Target, a DUF695 domain-containing protein from Hymenobacteraceae: MKIEKLKMELGAPEYGWLPVKLTFGDFDLQFKASDVPANPIDQLITSLRNVIKGINTEVWWHLEPEGYYFEFERISDKYRFKISFEDSDNTQRKEFFELDGDFKSVILPIYRAIVKFIAQPHNPYNWPQTNKLEAEELVGLVKEIKTT

Starting design, a 94-residue minibinder: MSEEEVRELEERLEELEEELEELRREFERMLEEGASLEEFDRLIQKVKALMVRVRALEAESGEAEEIRRRAKEVAKEVYELIRRIRRRMEELEQ

Predicted complex (target, then binder):
Amino acid sequence: MKIEKLKMELGAPEYGWLPVKLTFGDFDLQFKASDVPANPIDQLITSLRNVIKGINTEVWWHLEPEGYYFEFERISDKYRFKISFEDSDNTQRKEFFELDGDFKSVILPIYRAIVKFIAQPHNPYNWPQTNKLEAEELVGLVKEIKTT
Amino acid sequence: MSEEEVRELEERLEELEEELEELRREFERMLEEGASLEEFDRLIQKVKALMVRVRALEAESGEAEEIRRRAKEVAKEVYELIRRIRRRMEELEQ
Repeated sequence: MKIEKLKMELGAPEYGWLPVKLTFGDFDLQFKASDVPANPIDQLITSLRNVIKGINTEVWWHLEPEGYYFEFERISDKYRFKISFEDSDNTQRKEFFELDGDFKSVILPIYRAIVKFIAQPHNPYNWPQTNKLEAEELVGLVKEIKTT
Repeated sequence: MSEEEVRELEERLEELEEELEELRREFERMLEEGASLEEFDRLIQKVKALMVRVRALEAESGEAEEIRRRAKEVAKEVYELIRRIRRRMEELEQ
């Protein structure tokens, strides 16, 4: 397991539930996330935009009523990605995954999943529309980093 | 928190509970009368908007633990209604 790559897959949403799969070596996390109270894809887009700019951020994946949190932190040119779980009482958040790496190993795999997801048409009964301006801004930021 | 502030939050919570019951009754009528997928979609959007307001009240409850506990209970009830509506919409599309 000396060359392990982060991979994120966003499935086809159905009636407000989005299948999410995240793998890194032997780590394999799968869940379905709700679009309530807020669209987690918009949160993910905003989180990547902000962490690239040095602002620590998180995404709340609501499972009704439990949740996962994806947390992003930037330290110089390195990124820290953490995953925590919060039970139905919402009283304690427990971390169970952490990955440190550069832009290419942490941010880019998640960015690619987002781009693939927003490129597909989604039935509005199944999933809310993505904020296109924020998505376009993220694309621009990633392109800038790749050319400098 | 003052007693007046607690009373105001309680009144708001009661209003949200009443709105939930109205939405439940609307759902039951739609089941009995046979509603379209579009009509259920409009209903679920109203229930989702109610959830946003319940969560906002929960956040505003601060130190008023009983109001916060009750707001969490209302949120669970709203999630259950969302699940029922989603299930019905899935059945109609199949």

The site on the target comprised strand residues Trp17, Ser34, Trp60, His62 and Tyr69, along with loop residues including Glu14 to Gly16, Asp35 to Pro37, Glu64, Asp89, Pro124 and Tyr125. The binder faced it with its second and third helices. All structures and outcomes below are a structural model's predictions, plausible but untested by experiment.

The first design changed the binder by R86I, and computed binding went down sharply. Arg86 had formed salt bridges with target Asp35 and Glu64, hydrogen-bonded to Ser34 and the backbone of Tyr15 and Gly16, and lain against Trp17. Isoleucine has neither the charge nor the side-chain donors for that network, probably why the variant could not be placed reliably.

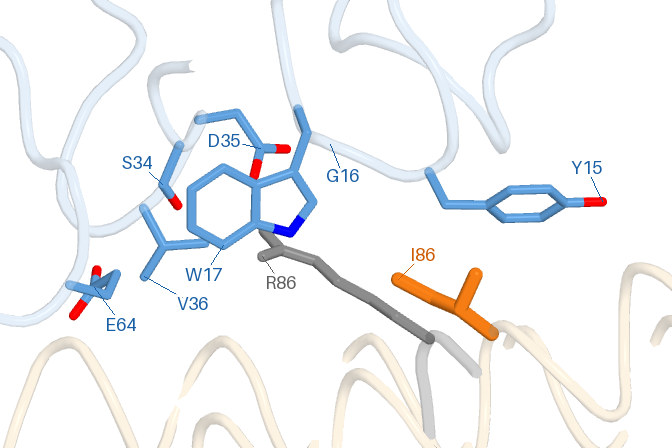
R86I beside target Tyr15, Trp17, Asp35 and Glu64, with the old side chain gray, the new one orange and target residues blue. In every panel, a dashed line is a polar contact in that particular model; the description keeps to bonds found in a majority of the models.

Y79F was predicted to be neutral. Binder Tyr79 had hydrogen-bonded to target His62 and rested against His62 and Glu64. Phenylalanine gave up the hydrogen bond but kept the packing and also met Val36, suggesting that the hydroxyl was dispensable. The running best kept its tyrosine.

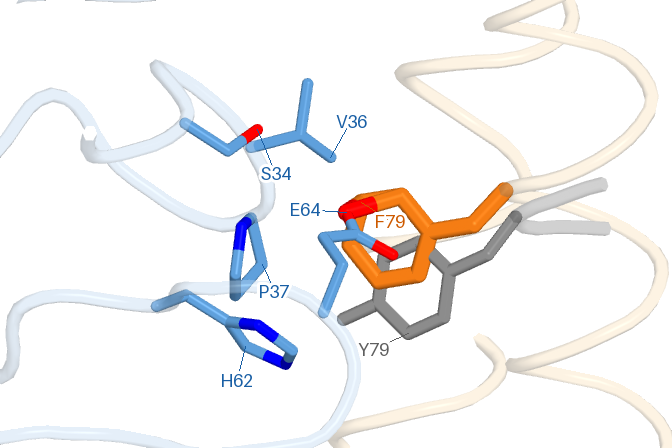
Y79F with target Val36, His62 and Glu64.

The next design paired D41A with R83Y and was inferior by the score. Binder Asp41 had leaned on target Tyr125, while Arg83 had only grazed Glu64. The variant had no dependable pose, so either the reduced side chain near Tyr125 or the new ring at position 83 could have been responsible.

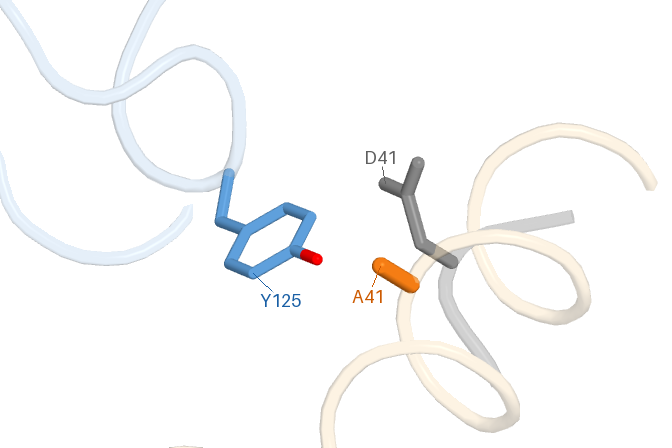
D41A next to target Tyr125.

L37S was predicted to destabilize the complex severely. Binder Leu37 had packed against target Tyr125, and with serine the model found no convincing arrangement. Serine is probably too short to cover that aromatic ring.

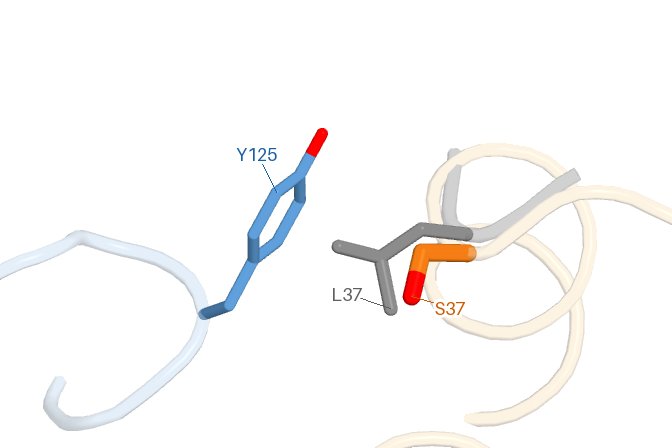
L37S and target Tyr125, with the variant laid onto the earlier design's pose.

Together, K72R and E93R came out far behind in the prediction. Binder Lys72 had only brushed target Asp89, whereas Glu93 had packed on Tyr15 and hydrogen-bonded to Tyr15 and Asn123. Replacing an acceptor with a long cationic donor at position 93 seemed the likelier cause, but the pose was uncertain and neither change was tested alone.

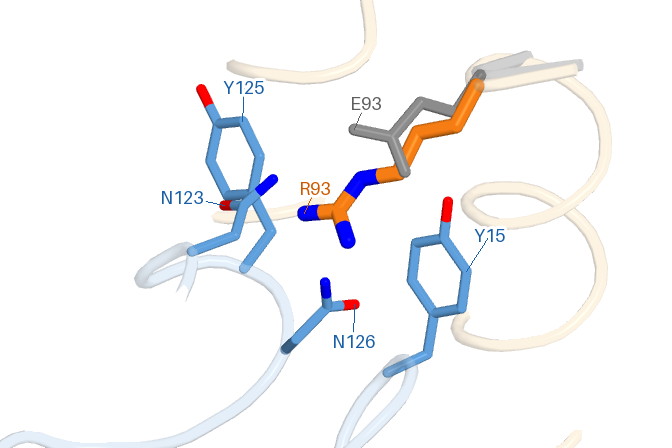
E93R near target Tyr15 and Asn123, with the variant superimposed on the earlier design's pose.

With Y79R and E90Y, computed binding went down. The first change removed the binder's ring from target His62 and Glu64, and the second put a bulky ring where Glu90 had lain against Tyr15. Either could have spoiled the fit, and no trustworthy pose emerged to distinguish them.

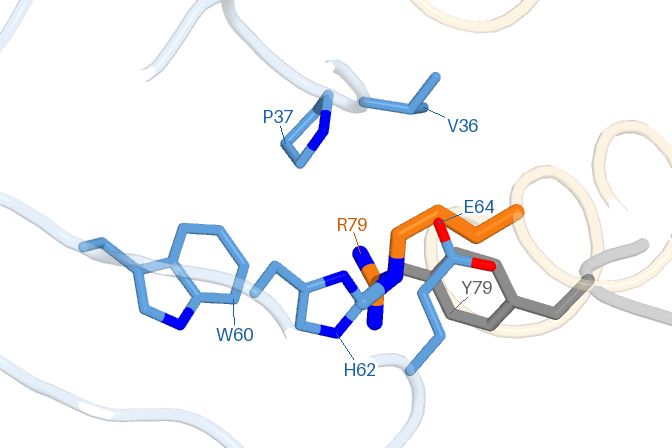
Y79R with target Val36, His62 and Glu64.

The combination of E58A and R86E was predicted to be deleterious. Binder Glu58 had made no lasting contact with the target. Glutamate at position 86, however, would bring negative charge toward target Asp35 and Glu64, the former partners of the arginine. Repulsion was a reasonable inference, although the variant could not be positioned with confidence.

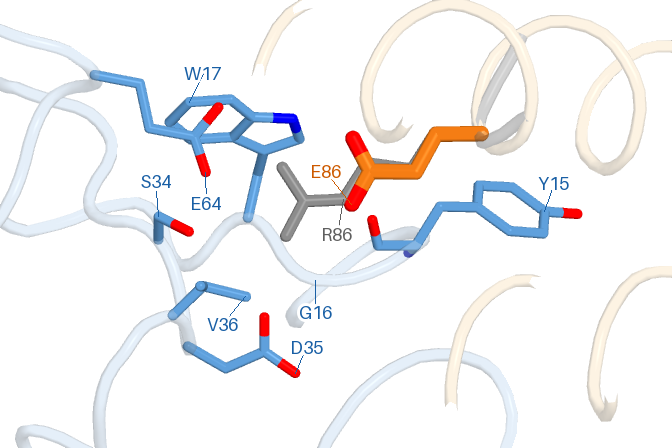
R86E near target Ser34, Asp35 and Glu64, overlaid on the earlier design's pose.

M51A was superior by the score and became the running best. Binder Met51 had packed against target Val36, while alanine made only glancing contact with Pro37. Binder Tyr79, though, now packed on Pro37. Trimming the methionine may have let this target loop settle more comfortably between the helices.

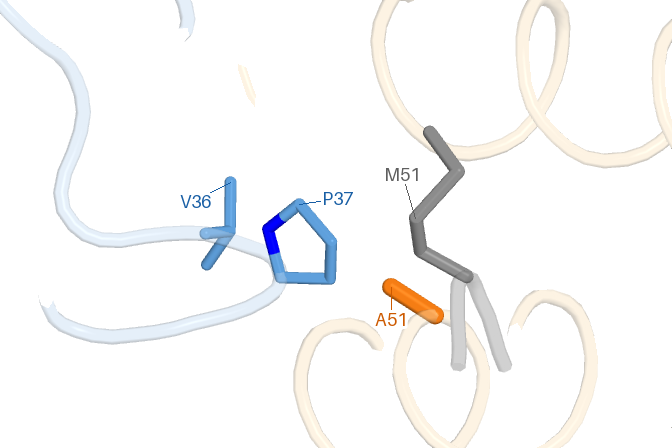
M51A beside target Val36 and Pro37.

Made on that background, R86T came out behind in the prediction. Threonine still touched target Tyr15 but kept none of the arginine's hydrogen bonds or salt bridges. Binder Tyr79 gained a hydrogen bond to the backbone of target Val36 yet left Pro37, and binder Ile82 lost its packing on Val36. As with isoleucine and glutamate, the missing reach and positive charge seemed to be the problem.

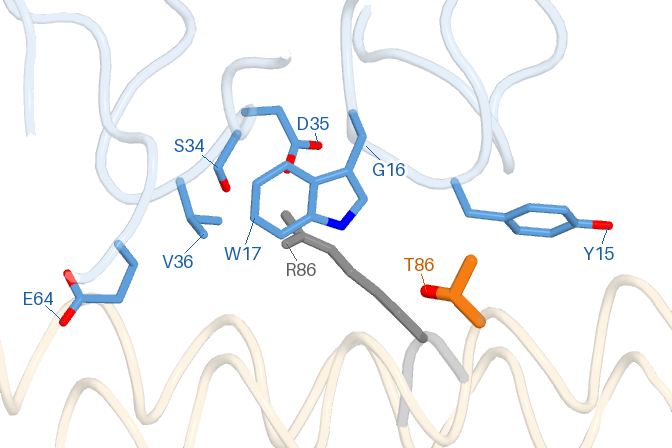
R86T with target Tyr15, Ser34, Asp35 and Glu64.

R83D and E90K together were predicted to stabilize the complex, and both were carried forward. Binder Lys90 kept the packing on target Tyr15 and added a salt bridge to Glu14, a natural pairing on this acidic edge. Position 83 appeared to lose out: in the running best, Arg83 had formed a salt bridge and a backbone hydrogen bond with target Glu64, while aspartate merely skimmed Trp17. The contacts pointed to the lysine, but its effect was not isolated.

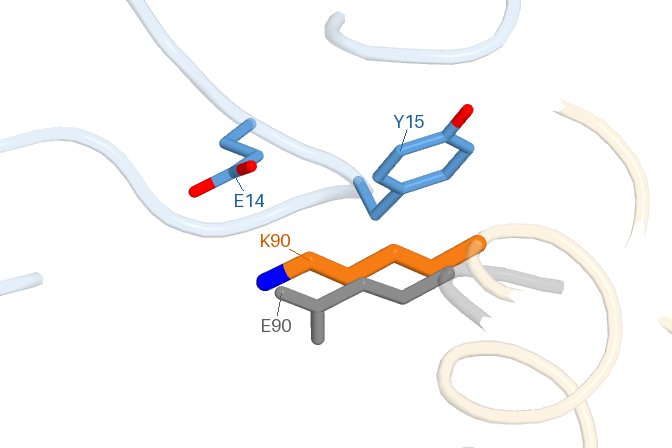
E90K with target Glu14 and Tyr15.

Computed binding went down with E38L and R55E. Binder position 38 was only marginally in touch with target Tyr125, before and after. Arg55 had packed on target Pro37 and Trp60, and the shorter glutamate retained only Pro37. Losing the tryptophan contact or reversing the charge may have mattered, though a cost from the leucine could not be excluded.

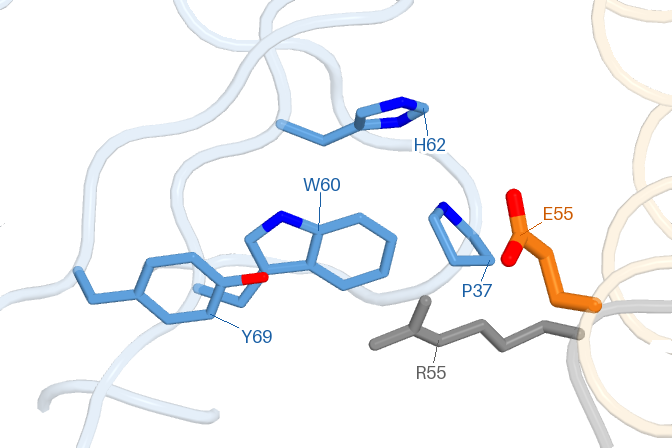
R55E near target Pro37 and Trp60.

D41F was predicted to be beneficial and joined the running best. Binder Asp41 had packed only on target Tyr125, whereas phenylalanine covered Pro124 as well. Aromatic rings pack well against both proline and tyrosine, which probably outweighed the loss of the hydrogen bond from binder Glu93 to target Asn123.

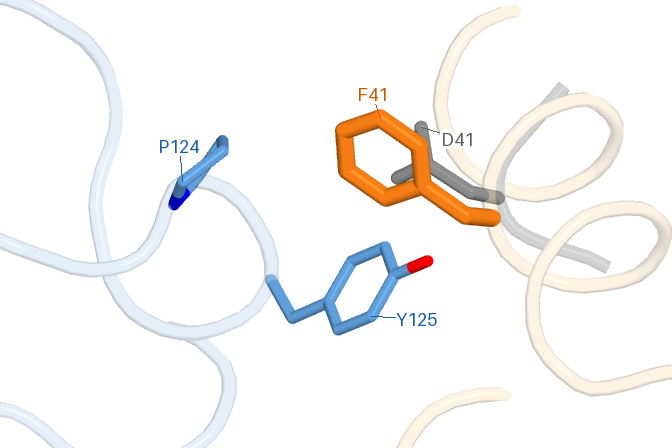
D41F against target Pro124 and Tyr125.

Changing the same position again, F41I was far inferior by the score. Isoleucine held on to target Tyr125 but not Pro124. Binder Leu37 also left Tyr125, Lys90 lost its salt bridge to target Glu14, and binder Glu93 traded packing on Tyr15 for packing and a hydrogen bond with Tyr125. Hydrophobicity alone was apparently not enough, and the branched side chain may have unsettled its neighbors in a way that aspartate and the flat ring had not.

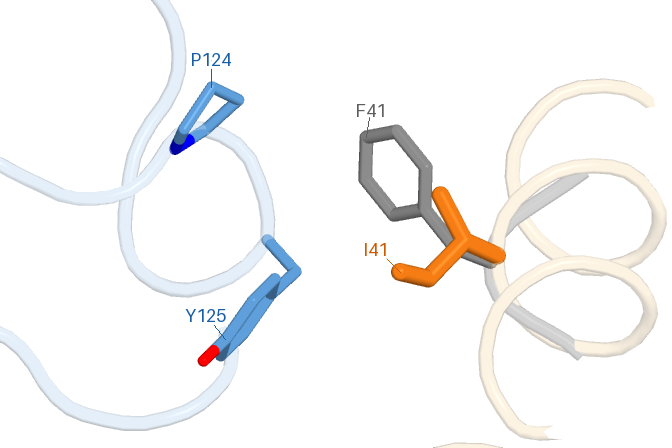
F41I beside target Pro124 and Tyr125.

A design with K72E and M89L came out behind in the prediction. Binder position 72 had no persistent target contact with either residue. Met89 had spanned target Tyr15 and Tyr125, but leucine reached only Tyr15, and the salt bridge from binder Lys90 to target Glu14 disappeared. Methionine's longer, flexible chain may fit this gap better, although the added negative charge at position 72 could also have contributed.

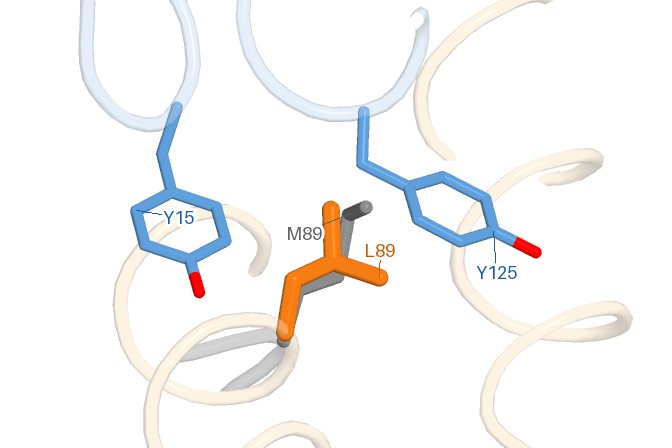
M89L with target Tyr15 and Tyr125.

With L37Q and A71V, computed binding went up, and the pair entered the running best. Binder Gln37 preserved leucine's packing on target Tyr125 and added a hydrogen bond to Tyr15. Unlike serine, glutamine seemed long enough to lie along one ring and offer a polar tip to the other. Position 71 stayed clear of the target, so the contacts did not reveal whether valine had a share in the gain.

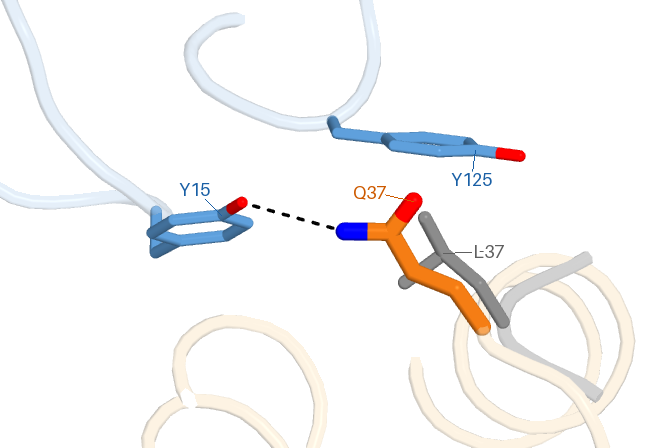
L37Q with target Tyr15 and Tyr125.

R55L combined with M89F was predicted to destabilize the complex. Both kept their packing partners on the target, Pro37 and Trp60 for Leu55 and the two tyrosines for Phe89. Elsewhere, binder Gln37 lost its hydrogen bond to target Tyr15, Lys90 its salt bridge to Glu14, and Tyr79 its packing on Val36. Binder Lys72 gained a hydrogen bond to the backbone of target Ser88, and Tyr79 hydrogen-bonded to His62 and packed on Pro65. The binder may have shifted to accommodate the new shapes, though neither change could be singled out.

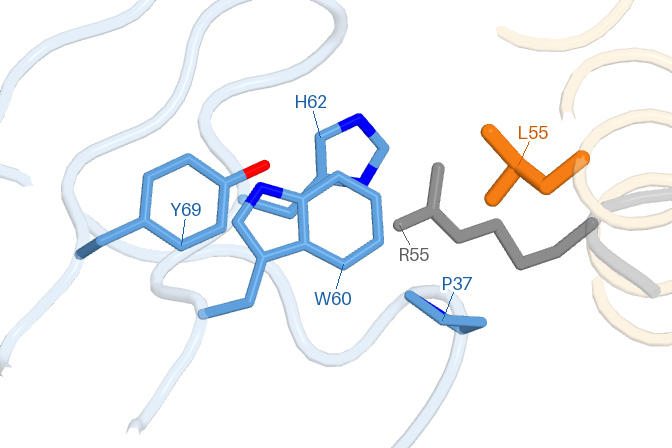
R55L near target Pro37 and Trp60.

The best design overall carried L37Q, D41F, M51A, A71V, R83D and E90K. It was far superior to the start by the score, and its interface was predicted with confidence.

Final design: MSEEEVRELEERLEELEEELEELRREFERMLEEGASQEEFFRLIQKVKALAVRVRALEAESGEAEEIRRRVKEVAKEVYELIDRIRRRMKELEQ

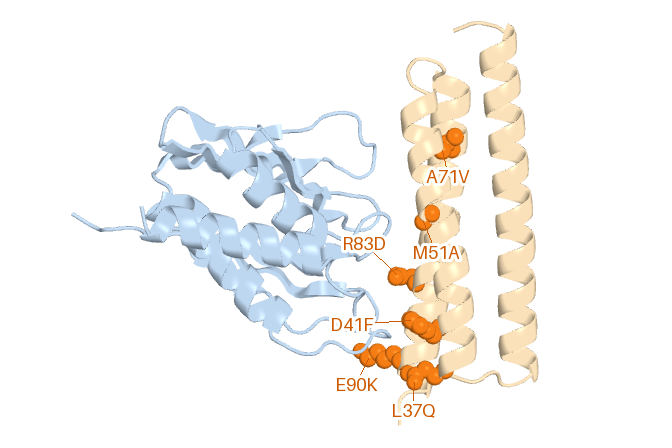
The whole final complex, with the target pale blue, the binder pale orange and side chains that differ from the start as orange spheres.

For this target, the predictions favored an arginine at binder position 86, reaching target Asp35, Glu64, Ser34 and the backbone of Tyr15 and Gly16. Every design that replaced it fell behind. Positive charge also met target acids on either side, with binder Lys48 at Asp35 and Lys90 at Glu14. Binder Asp83 ended close to the like charge of target Glu64, so its retention was no evidence that an acid is wanted there.

Around target Tyr15, Pro124 and Tyr125, the predictions favored phenylalanine at binder position 41 and a side chain long enough to pack at 37, with glutamine in the best design. Less certainly, they favored keeping Met89 between the tyrosines and Glu93 hydrogen-bonded to Tyr15. Around target Val36, Pro37, Trp60 and His62, they favored a small residue at binder position 51 and accepted either tyrosine or phenylalanine at 79, with Val52, Arg55 and Ile82 completing the packing. The clearest things to avoid were a short, uncharged side chain at 86, serine at 37 and isoleucine at 41. Charge reversals at 55, 86 and 93 also looked unfavorable, though each was seen only alongside another change.